# Nanobody mutations against a Nannocystis FliJ protein

The target was the flagellar protein FliJ from Nannocystis, possibly a single domain of it. The site lay on its helices and mixed hydrophobic, polar and charged side chains.

Target sequence: MDPKQQALQFYQSLGAADELSRKLLTRAAQVQRGRAAALQRRIDDLDKGGTPKEELAKLEAEMERRKTLAGNYDKLESVIGKAITLRAQLDEQKFK

Starting nanobody (VHH): EVQLVESGGGLVQAGGSLRLSCVASGINIGLNLMAWYRQPPGNERDWVATIFVGIIAAADSVKGRFTVSRDNAKNTLYLQMNSLEPEDTATYYCWDFQSKIWGQGTLVTVSS

Predicted starting complex, target first:
Amino acid sequence: MDPKQQALQFYQSLGAADELSRKLLTRAAQVQRGRAAALQRRIDDLDKGGTPKEELAKLEAEMERRKTLAGNYDKLESVIGKAITLRAQLDEQKFK
Amino acid sequence: EVQLVESGGGLVQAGGSLRLSCVASGINIGLNLMAWYRQPPGNERDWVATIFVGIIAAADSVKGRFTVSRDNAKNTLYLQMNSLEPEDTATYYCWDFQSKIWGQGTLVTVSS
């Protein structure tokens, strides 16, 4: 298959694969936020029980790491959406 | 066959810089949605930066410090990493969203 046809097949398939990736990223963000919420509840319970601040700090760091992962998943999902839109605009201009 | 080969990792002092390379074969990186990911020791692989045509984006933790770019003539993706911090210690991977191929990774260790 020549490079031009290979590129065209890739562009035509990009949207479907990228939409699946967006759904998976949305689900992954939800999972990480759920894990962060569970850690917050555990931190609250342990704090009430007198757990030392140093031990709570480890759980707080893990909670913040989960929130960071979720935010990165959301940002990447948004970037993929923009890429799909740009591709559609370029295809439309090519046919004008 | 699609292959992605990362290089440029190593040991660097905090505040230092590294440039990572990802040489691709079997695809044209100028046409693909490409990304850098990293996996810190003991943690999940996480997104770092993405490039597609005129779209460039990076995770908030590296924004302003890391720059993704490419050289289409060399079919090579780059990650310029400046102002490195110990938290940037990880194995860095190149990823192609179309072929769903990872490279083998290149280790970056940032010491204080």
């Amino acid at each position: 298959m020549d490079p031009k046809q290979q590129a065209l097949q890739f562009y035509q398939s990009l949207g479907a694969a990228d939409e699946l990736s967006r759904k998976l990223l949305t689900r992954a963000a939800q999972v990480q936020r759920g894990r962060a919420a569970a850690l917050q509840r555990r931190i609250d319970d342990l704090d009430k029980g007198g757990t030392p601040k140093e031990e709570l700090a480890k759980l707080e760091a893990e909670m913040e790491r989960r929130k960071t992962l979720a935010g990165n998943y959301d940002k990447l999902e948004s970037v993929i959406g923009k890429a799909i839109t740009l591709r559609a605009q370029l295809d439309e201009q090519k046919f004008k | 066959e699609v292959q992605l080969v990362e290089s440029g990792g190593g040991l660097v002092q905090a505040g230092g810089s590294l440039r990572l390379s990802c040489v691709a074969s079997g695809i044209n990186i100028g046409l693909n949605l490409m990304a850098w990911y990293r996996q810190p020791p003991g943690n999940e692989r996480d997104w770092v930066a993405t490039i597609f045509v005129g779209i460039i984006a990076a995770a908030d933790s590296v924004k302003g410090r890391f720059t993704v770019s490419r050289d289409n003539a060399k079919n090579t993706l780059y990650l310029q990493m400046n102002s490195l911090e110990p938290e940037d210690t990880a194995t860095y991977y190149c990823w192609d969203f179309q072929s769903k191929i990872w490279g083998q990774g290149t280790l970056v260790t940032v010491s204080s």

All structures and binding outcomes here were computed, and none was measured. Each design was made from, and compared with, the best one so far, called the template. Mutations refer to the binder, and numbering is sequential along each chain, not by an antibody scheme.

## 1. Ala57Trp

Ala57 in CDR2 had no assignable contacts, because the starting nanobody could not be placed reliably on the target. With Ala57Trp, the binder's predicted hold was far stronger. The model now found a pose, with Trp57 against the target's Val79, suggesting that the broad indole supplied a hydrophobic anchor that a methyl group could not. This design became the template.

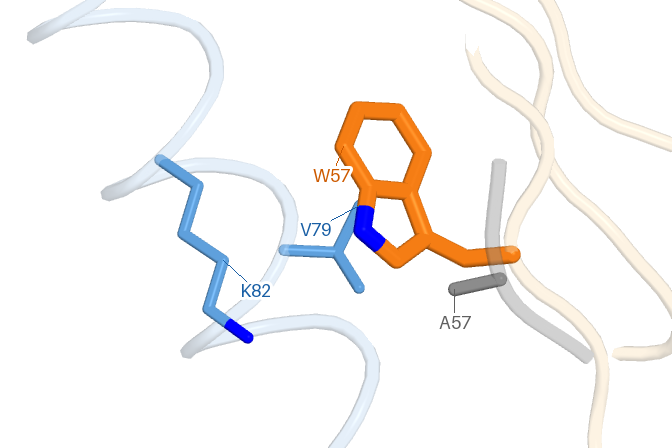
Ala57Trp near the target's Val79 and Lys82, with the old side chain gray, the new one orange and target residues blue. These views use one predicted model apiece and draw its polar contacts as dashes; a bond that most other predictions lack is treated as absent in the text.

## 2. Leu33Arg

Leu33Arg replaced a CDR1 leucine that rested on the target's Ile80 and Ala83. The variant's affinity was estimated to be far below the template's, and it was discarded. No dependable pose remained, probably because a long, charged side chain was hard to accommodate on this nonpolar patch.

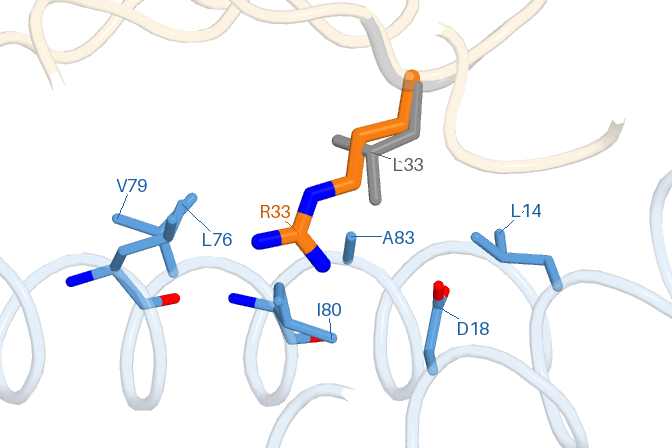
Leu33Arg overlaid on the template's pose, with the target's Leu76, Val79, Ile80 and Ala83.

## 3. Phe52Asn

Phe52Asn removed a CDR2 ring lying against the target's Ala83 and Leu86. Predicted affinity was reduced, so phenylalanine stayed. Asn52 still touched Ala83 and formed hydrogen bonds to its backbone and to the target's Arg87, but it lost Leu86. The polar contacts apparently did not compensate for the missing hydrophobic surface.

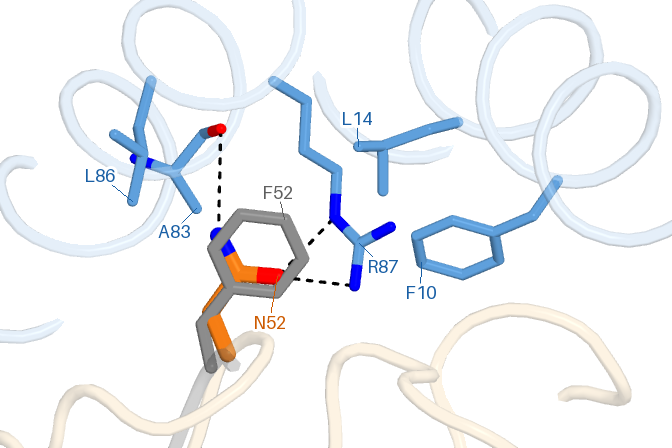
Phe52Asn with the target's Ala83, Leu86 and Arg87.

## 4. Trp57Asn

Trp57Asn put a small amide in place of the CDR2 indole that contacted the target's Val79. The variant was predicted to be the weaker binder and was not kept. Asn57 also reached Val79, so contact alone seemed insufficient; the size and nonpolar character of the side chain probably mattered.

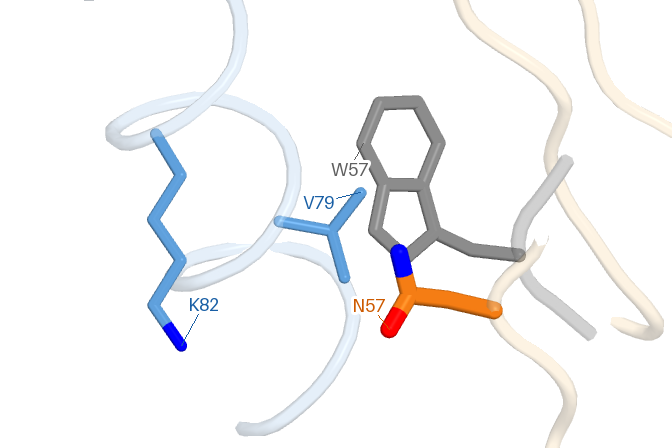
Trp57Asn beside the target's Val79 and Lys82.

## 5. Lys100Arg

Lys100Arg altered a CDR3 lysine that lay against the target's Ala17 and hydrogen-bonded to its Ser21. The modelled hold on the target was stronger. Arg100 kept the bond to Ser21 and made another to the backbone of Ala17, plausibly because guanidinium offers more donor groups at a similar reach. The mutation joined Trp57 in the template.

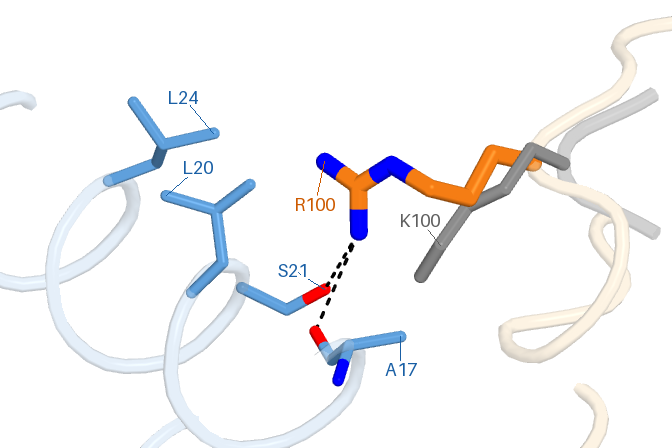
Lys100Arg with the target's Ala17, Leu20, Ser21 and Leu24.

## 6. Ala58Tyr

Ala58Tyr enlarged a CDR2 residue that had no consistent contact with the target. Affinity was estimated to be close to the template's, and alanine was retained. Residue 58 gained a hydrogen bond to the target's Lys75, but through its own backbone, so the added ring seemed to contribute little.

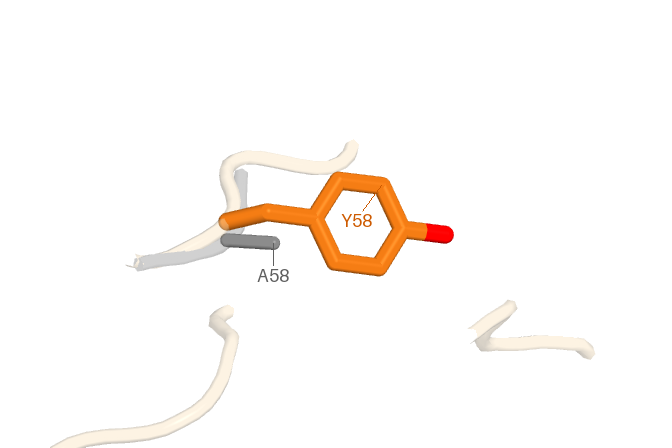
Ala58Tyr, with no target residue near enough to be drawn.

## 7. Phe97Met/Gln98Leu

Phe97Met/Gln98Leu changed neighboring CDR3 residues: Phe97 had contacted the target's Ser21 and Ile80, and Gln98 its Phe10 and Leu14. Computed affinity fell sharply, and the pair was rejected. The model could no longer dock the binder with confidence. Both replacements were hydrophobic, which hinted that shape mattered as well as polarity, but their separate effects could not be resolved.

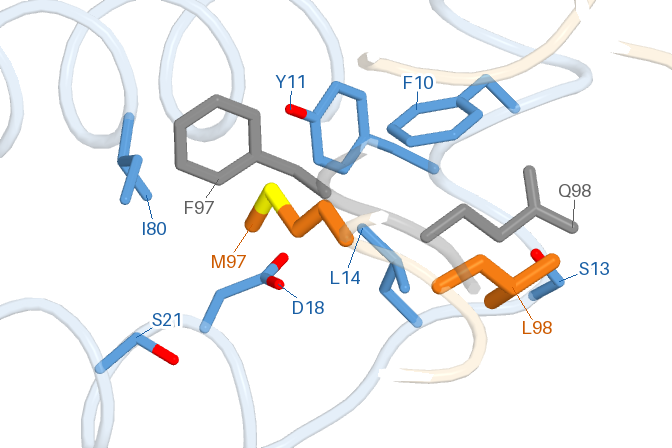
Phe97Met/Gln98Leu with the target's Phe10, Leu14, Ser21 and Ile80.

## 8. Thr50Val/Gln98Gly

Thr50Val/Gln98Gly mutated a CDR2 threonine touching the target's Val79 and the CDR3 glutamine touching its Phe10 and Leu14. The variant was predicted to be the stronger binder and became the template.

Val50 kept the Val79 contact, while Gly98 only grazed the target's Leu14 and Ala17. The binder's Trp47 left Val79 and gained a hydrogen bond to the backbone of the target's Asn72. The binder's Phe52 and Ile55 also reached the target's Leu90 and Leu86, respectively. Trading a hydroxyl for a methyl may have suited the nonpolar surface, and glycine may have let the binder settle differently, but neither mutation was tested alone.

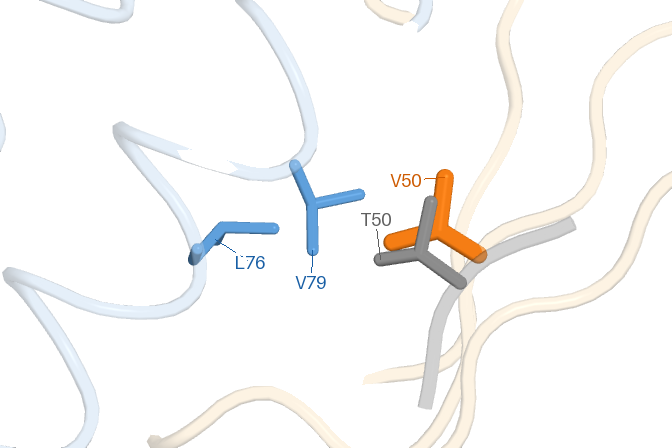
Thr50Val from the double mutant, with the target's Leu76 and Val79.

## 9. Phe52Ala

Phe52Ala truncated the CDR2 ring, which now lay across the target's Leu86, Arg87 and Leu90. The binder's predicted hold was weaker, and the template stood. Ala52 merely brushed the target's Ala83, which the binder's Leu33 and Trp57 no longer contacted. The binder's Val50 shifted from Val79 to Leu76, and its Ile55 gained Lys82 and Ala83. As with asparagine, a small side chain seemed unable to cover this stretch of helix.

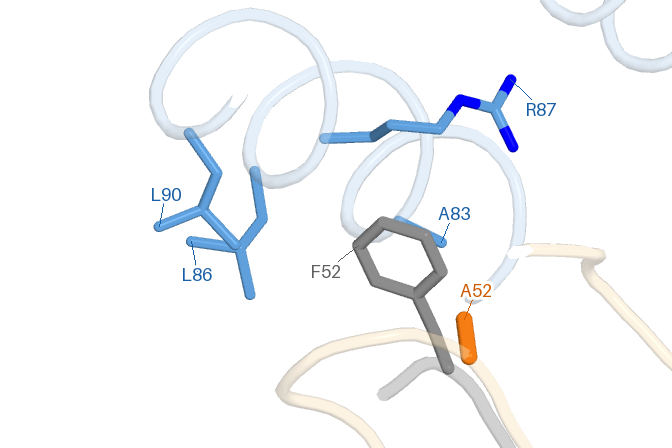
Phe52Ala with the target's Ala83, Leu86, Arg87 and Leu90.

## 10. Trp57Val

Trp57Val shrank the CDR2 residue that by then spanned the target's Val79, Ala83 and Leu86. Estimated affinity was lower than the template's, so tryptophan stayed. Val57 retained only Val79, while the binder's Val50 left that residue and, along with Phe97, picked up the target's Leu76. Hydrophobicity alone appeared inadequate without the reach to bridge successive helical turns.

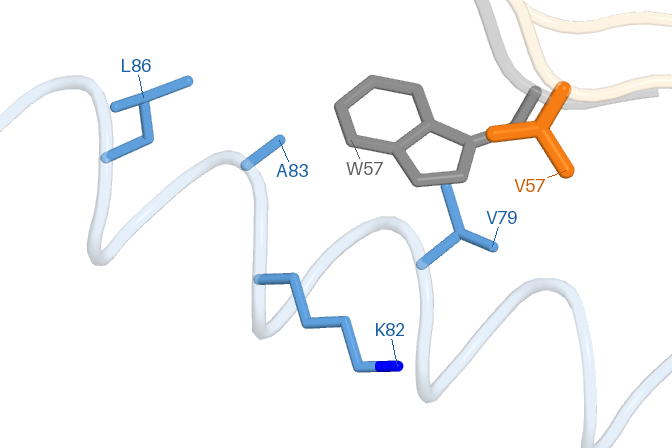
Trp57Val with the target's Val79, Lys82, Ala83 and Leu86.

## 11. Val53Ile

Val53Ile lengthened a CDR2 side chain in marginal contact with the target's Leu90. Predicted affinity was essentially unchanged, and the mutation was not adopted. Ile53 was just as peripheral, probably burying little extra surface. The binder's Phe52 lost Leu90, and its Lys63 moved away from the like-charged Lys75 of the target, with no evident net effect.

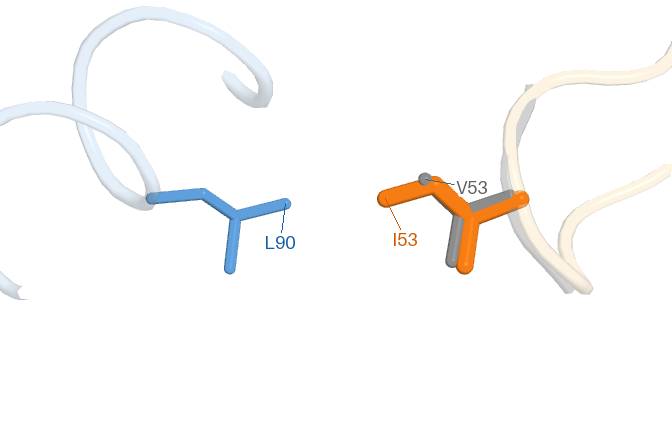
Val53Ile beside the target's Leu90.

## 12. Ala58Tyr

Ala58Tyr was applied to the newer template, where Ala58 in CDR2 still lacked any persistent target contact. The variant was predicted to bind neither more nor less tightly and was set aside. Tyr58 made no lasting contact either, consistent with a side chain outside the interface.

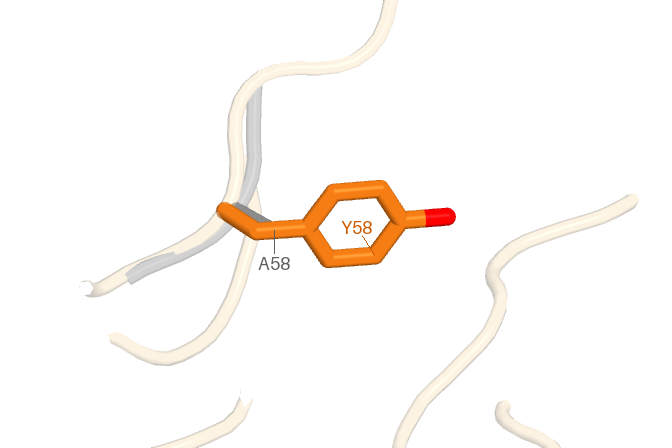
Ala58Tyr in the newer template, with no target residue within drawing range.

## 13. Phe97Leu

Phe97Leu replaced the CDR3 ring that sat against the target's Ser21 and Ile80. The modelled hold was much weaker, and phenylalanine was kept. Leu97 retained Ile80 but not Ser21, while the binder's Leu33 lost Ile80 and its Trp57 lost Leu86. A new hydrogen bond from the binder's Asn43 to the target's Arg65, and separation of the like-charged lysines, did not offset this. The ring probably braced the binder between two target segments, a role that methionine may also have failed to fill in design 7.

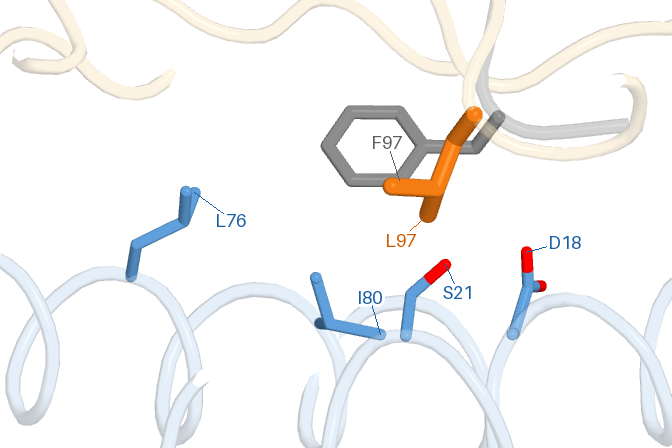
Phe97Leu with the target's Asp18, Ser21, Leu76 and Ile80.

## 14. Trp57Glu

Trp57Glu introduced a negative charge where the CDR2 indole covered the target's Val79, Ala83 and Leu86. Affinity was estimated to be far lower than the template's, and the variant was dropped. It yielded no credible pose. Although the target's Lys82 lay nearby, glutamate presumably both removed the anchor and placed a carboxylate on a nonpolar surface.

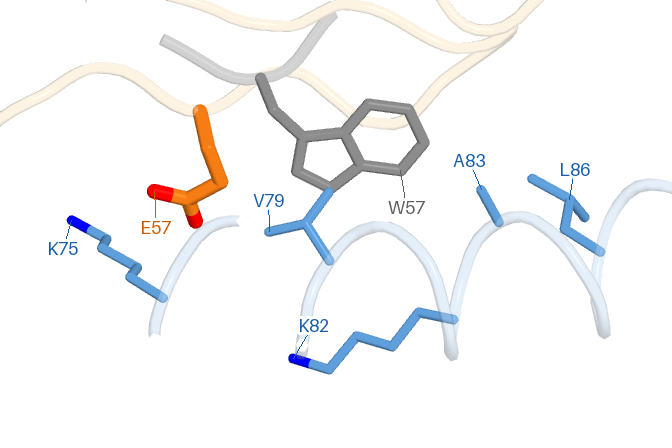
Trp57Glu with the target's Lys75, Val79, Lys82, Ala83 and Leu86.

## 15. Ser99Arg

Ser99Arg changed a CDR3 serine with no stable target contact. Computed affinity stayed about level, so serine remained. Arg99 only skimmed the target's Phe10, and the binder's Lys63 again drew away from the target's Lys75. The position was probably too exposed for the added length or charge to matter.

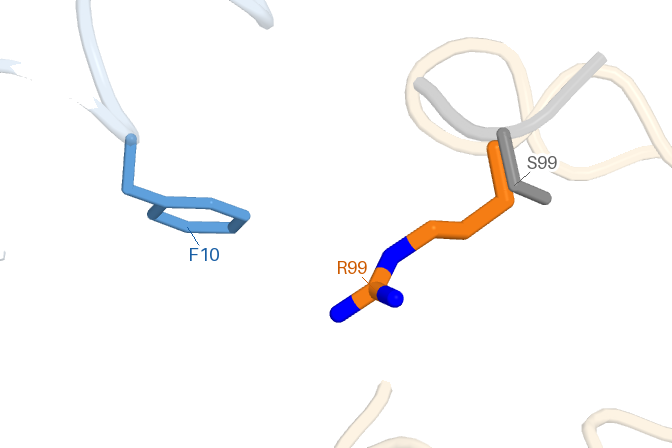
Ser99Arg beside the target's Phe10.

## 16. Val53Met

Val53Met placed a longer, flexible side chain where CDR2 just reached the target's Leu90. The variant was predicted to bind about as well as the template, which was retained. Met53 settled against Leu90, but the binder's Phe52 lost that residue and its Ile55 lost Leu86. Packing seemed to have been redistributed with no overall gain.

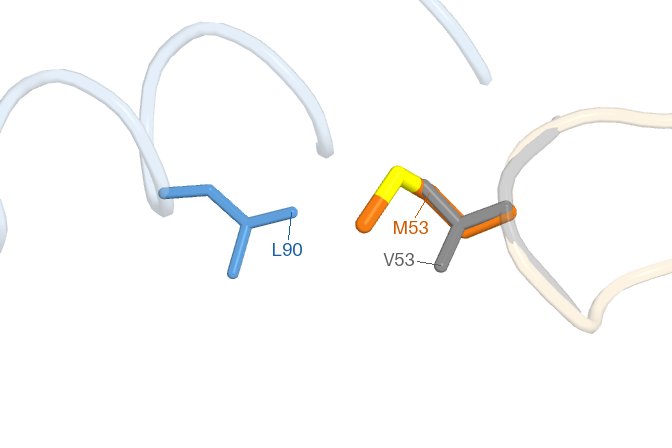
Val53Met beside the target's Leu90.

## 17. Arg100Gly

Arg100Gly removed a CDR3 side chain that contacted the target's Leu20 and hydrogen-bonded to its Ser21 and Ala17 backbone. The binder's predicted hold was far weaker, and arginine was kept. No reliable pose was found. Together with the lysine comparison, this suggested that a long hydrogen-bond donor tethered CDR3 to this helix.

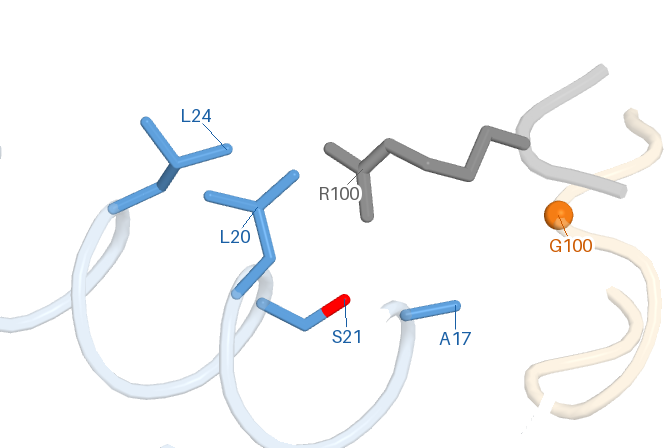
Arg100Gly with the target's Ala17, Leu20, Ser21 and Leu24.

## Best design

Design 8 was the best overall, carrying Thr50Val/Ala57Trp/Gln98Gly/Lys100Arg. It was predicted to bind far better than the starting nanobody, although confidence in its interface was only moderate.

Sequence: EVQLVESGGGLVQAGGSLRLSCVASGINIGLNLMAWYRQPPGNERDWVAVIFVGIIWAADSVKGRFTVSRDNAKNTLYLQMNSLEPEDTATYYCWDFGSRIWGQGTLVTVSS

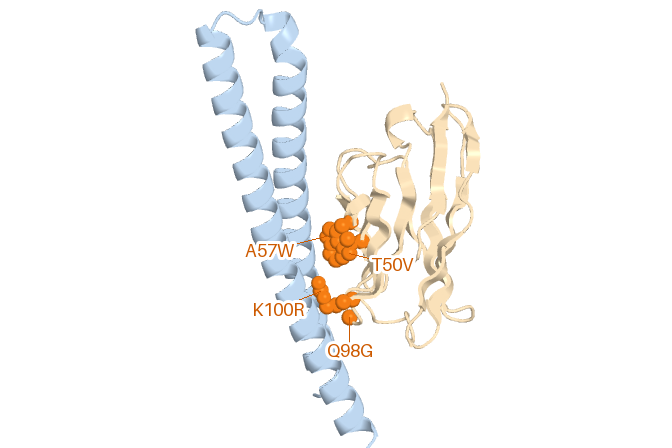
The whole complex, with the target pale blue, the binder pale orange and side chains differing from the start as orange spheres.

## What the predictions favored

The predictions favored broad hydrophobic coverage of the target's helix from Val79 to Leu90. Aromatic rings were preferred at binder positions 57 and 52, with tryptophan over Val79, Ala83 and Leu86 and phenylalanine over Leu86, Arg87 and Leu90. The binder's Leu33 covered Ile80 and Ala83. In CDR3, the models favored Phe97 between the target's Ser21 and Ile80, and Arg100 bonding to its Ser21 and Ala17 backbone. Val50 and Gly98 were supported only as a pair.

The framework also took part, although these contacts were not probed by mutation. The binder's Glu44 formed salt bridges with the target's Arg35, Arg65 and Arg66, and its Asp60 with Lys75. Its Tyr37 and Trp47 lay against the target's Leu76.

Added bulk at binder positions 53, 58 and 99 brought no predicted benefit. The models argued against arginine at 33, glutamate at 57, smaller side chains at 52, 57 or 97, and glycine at 100.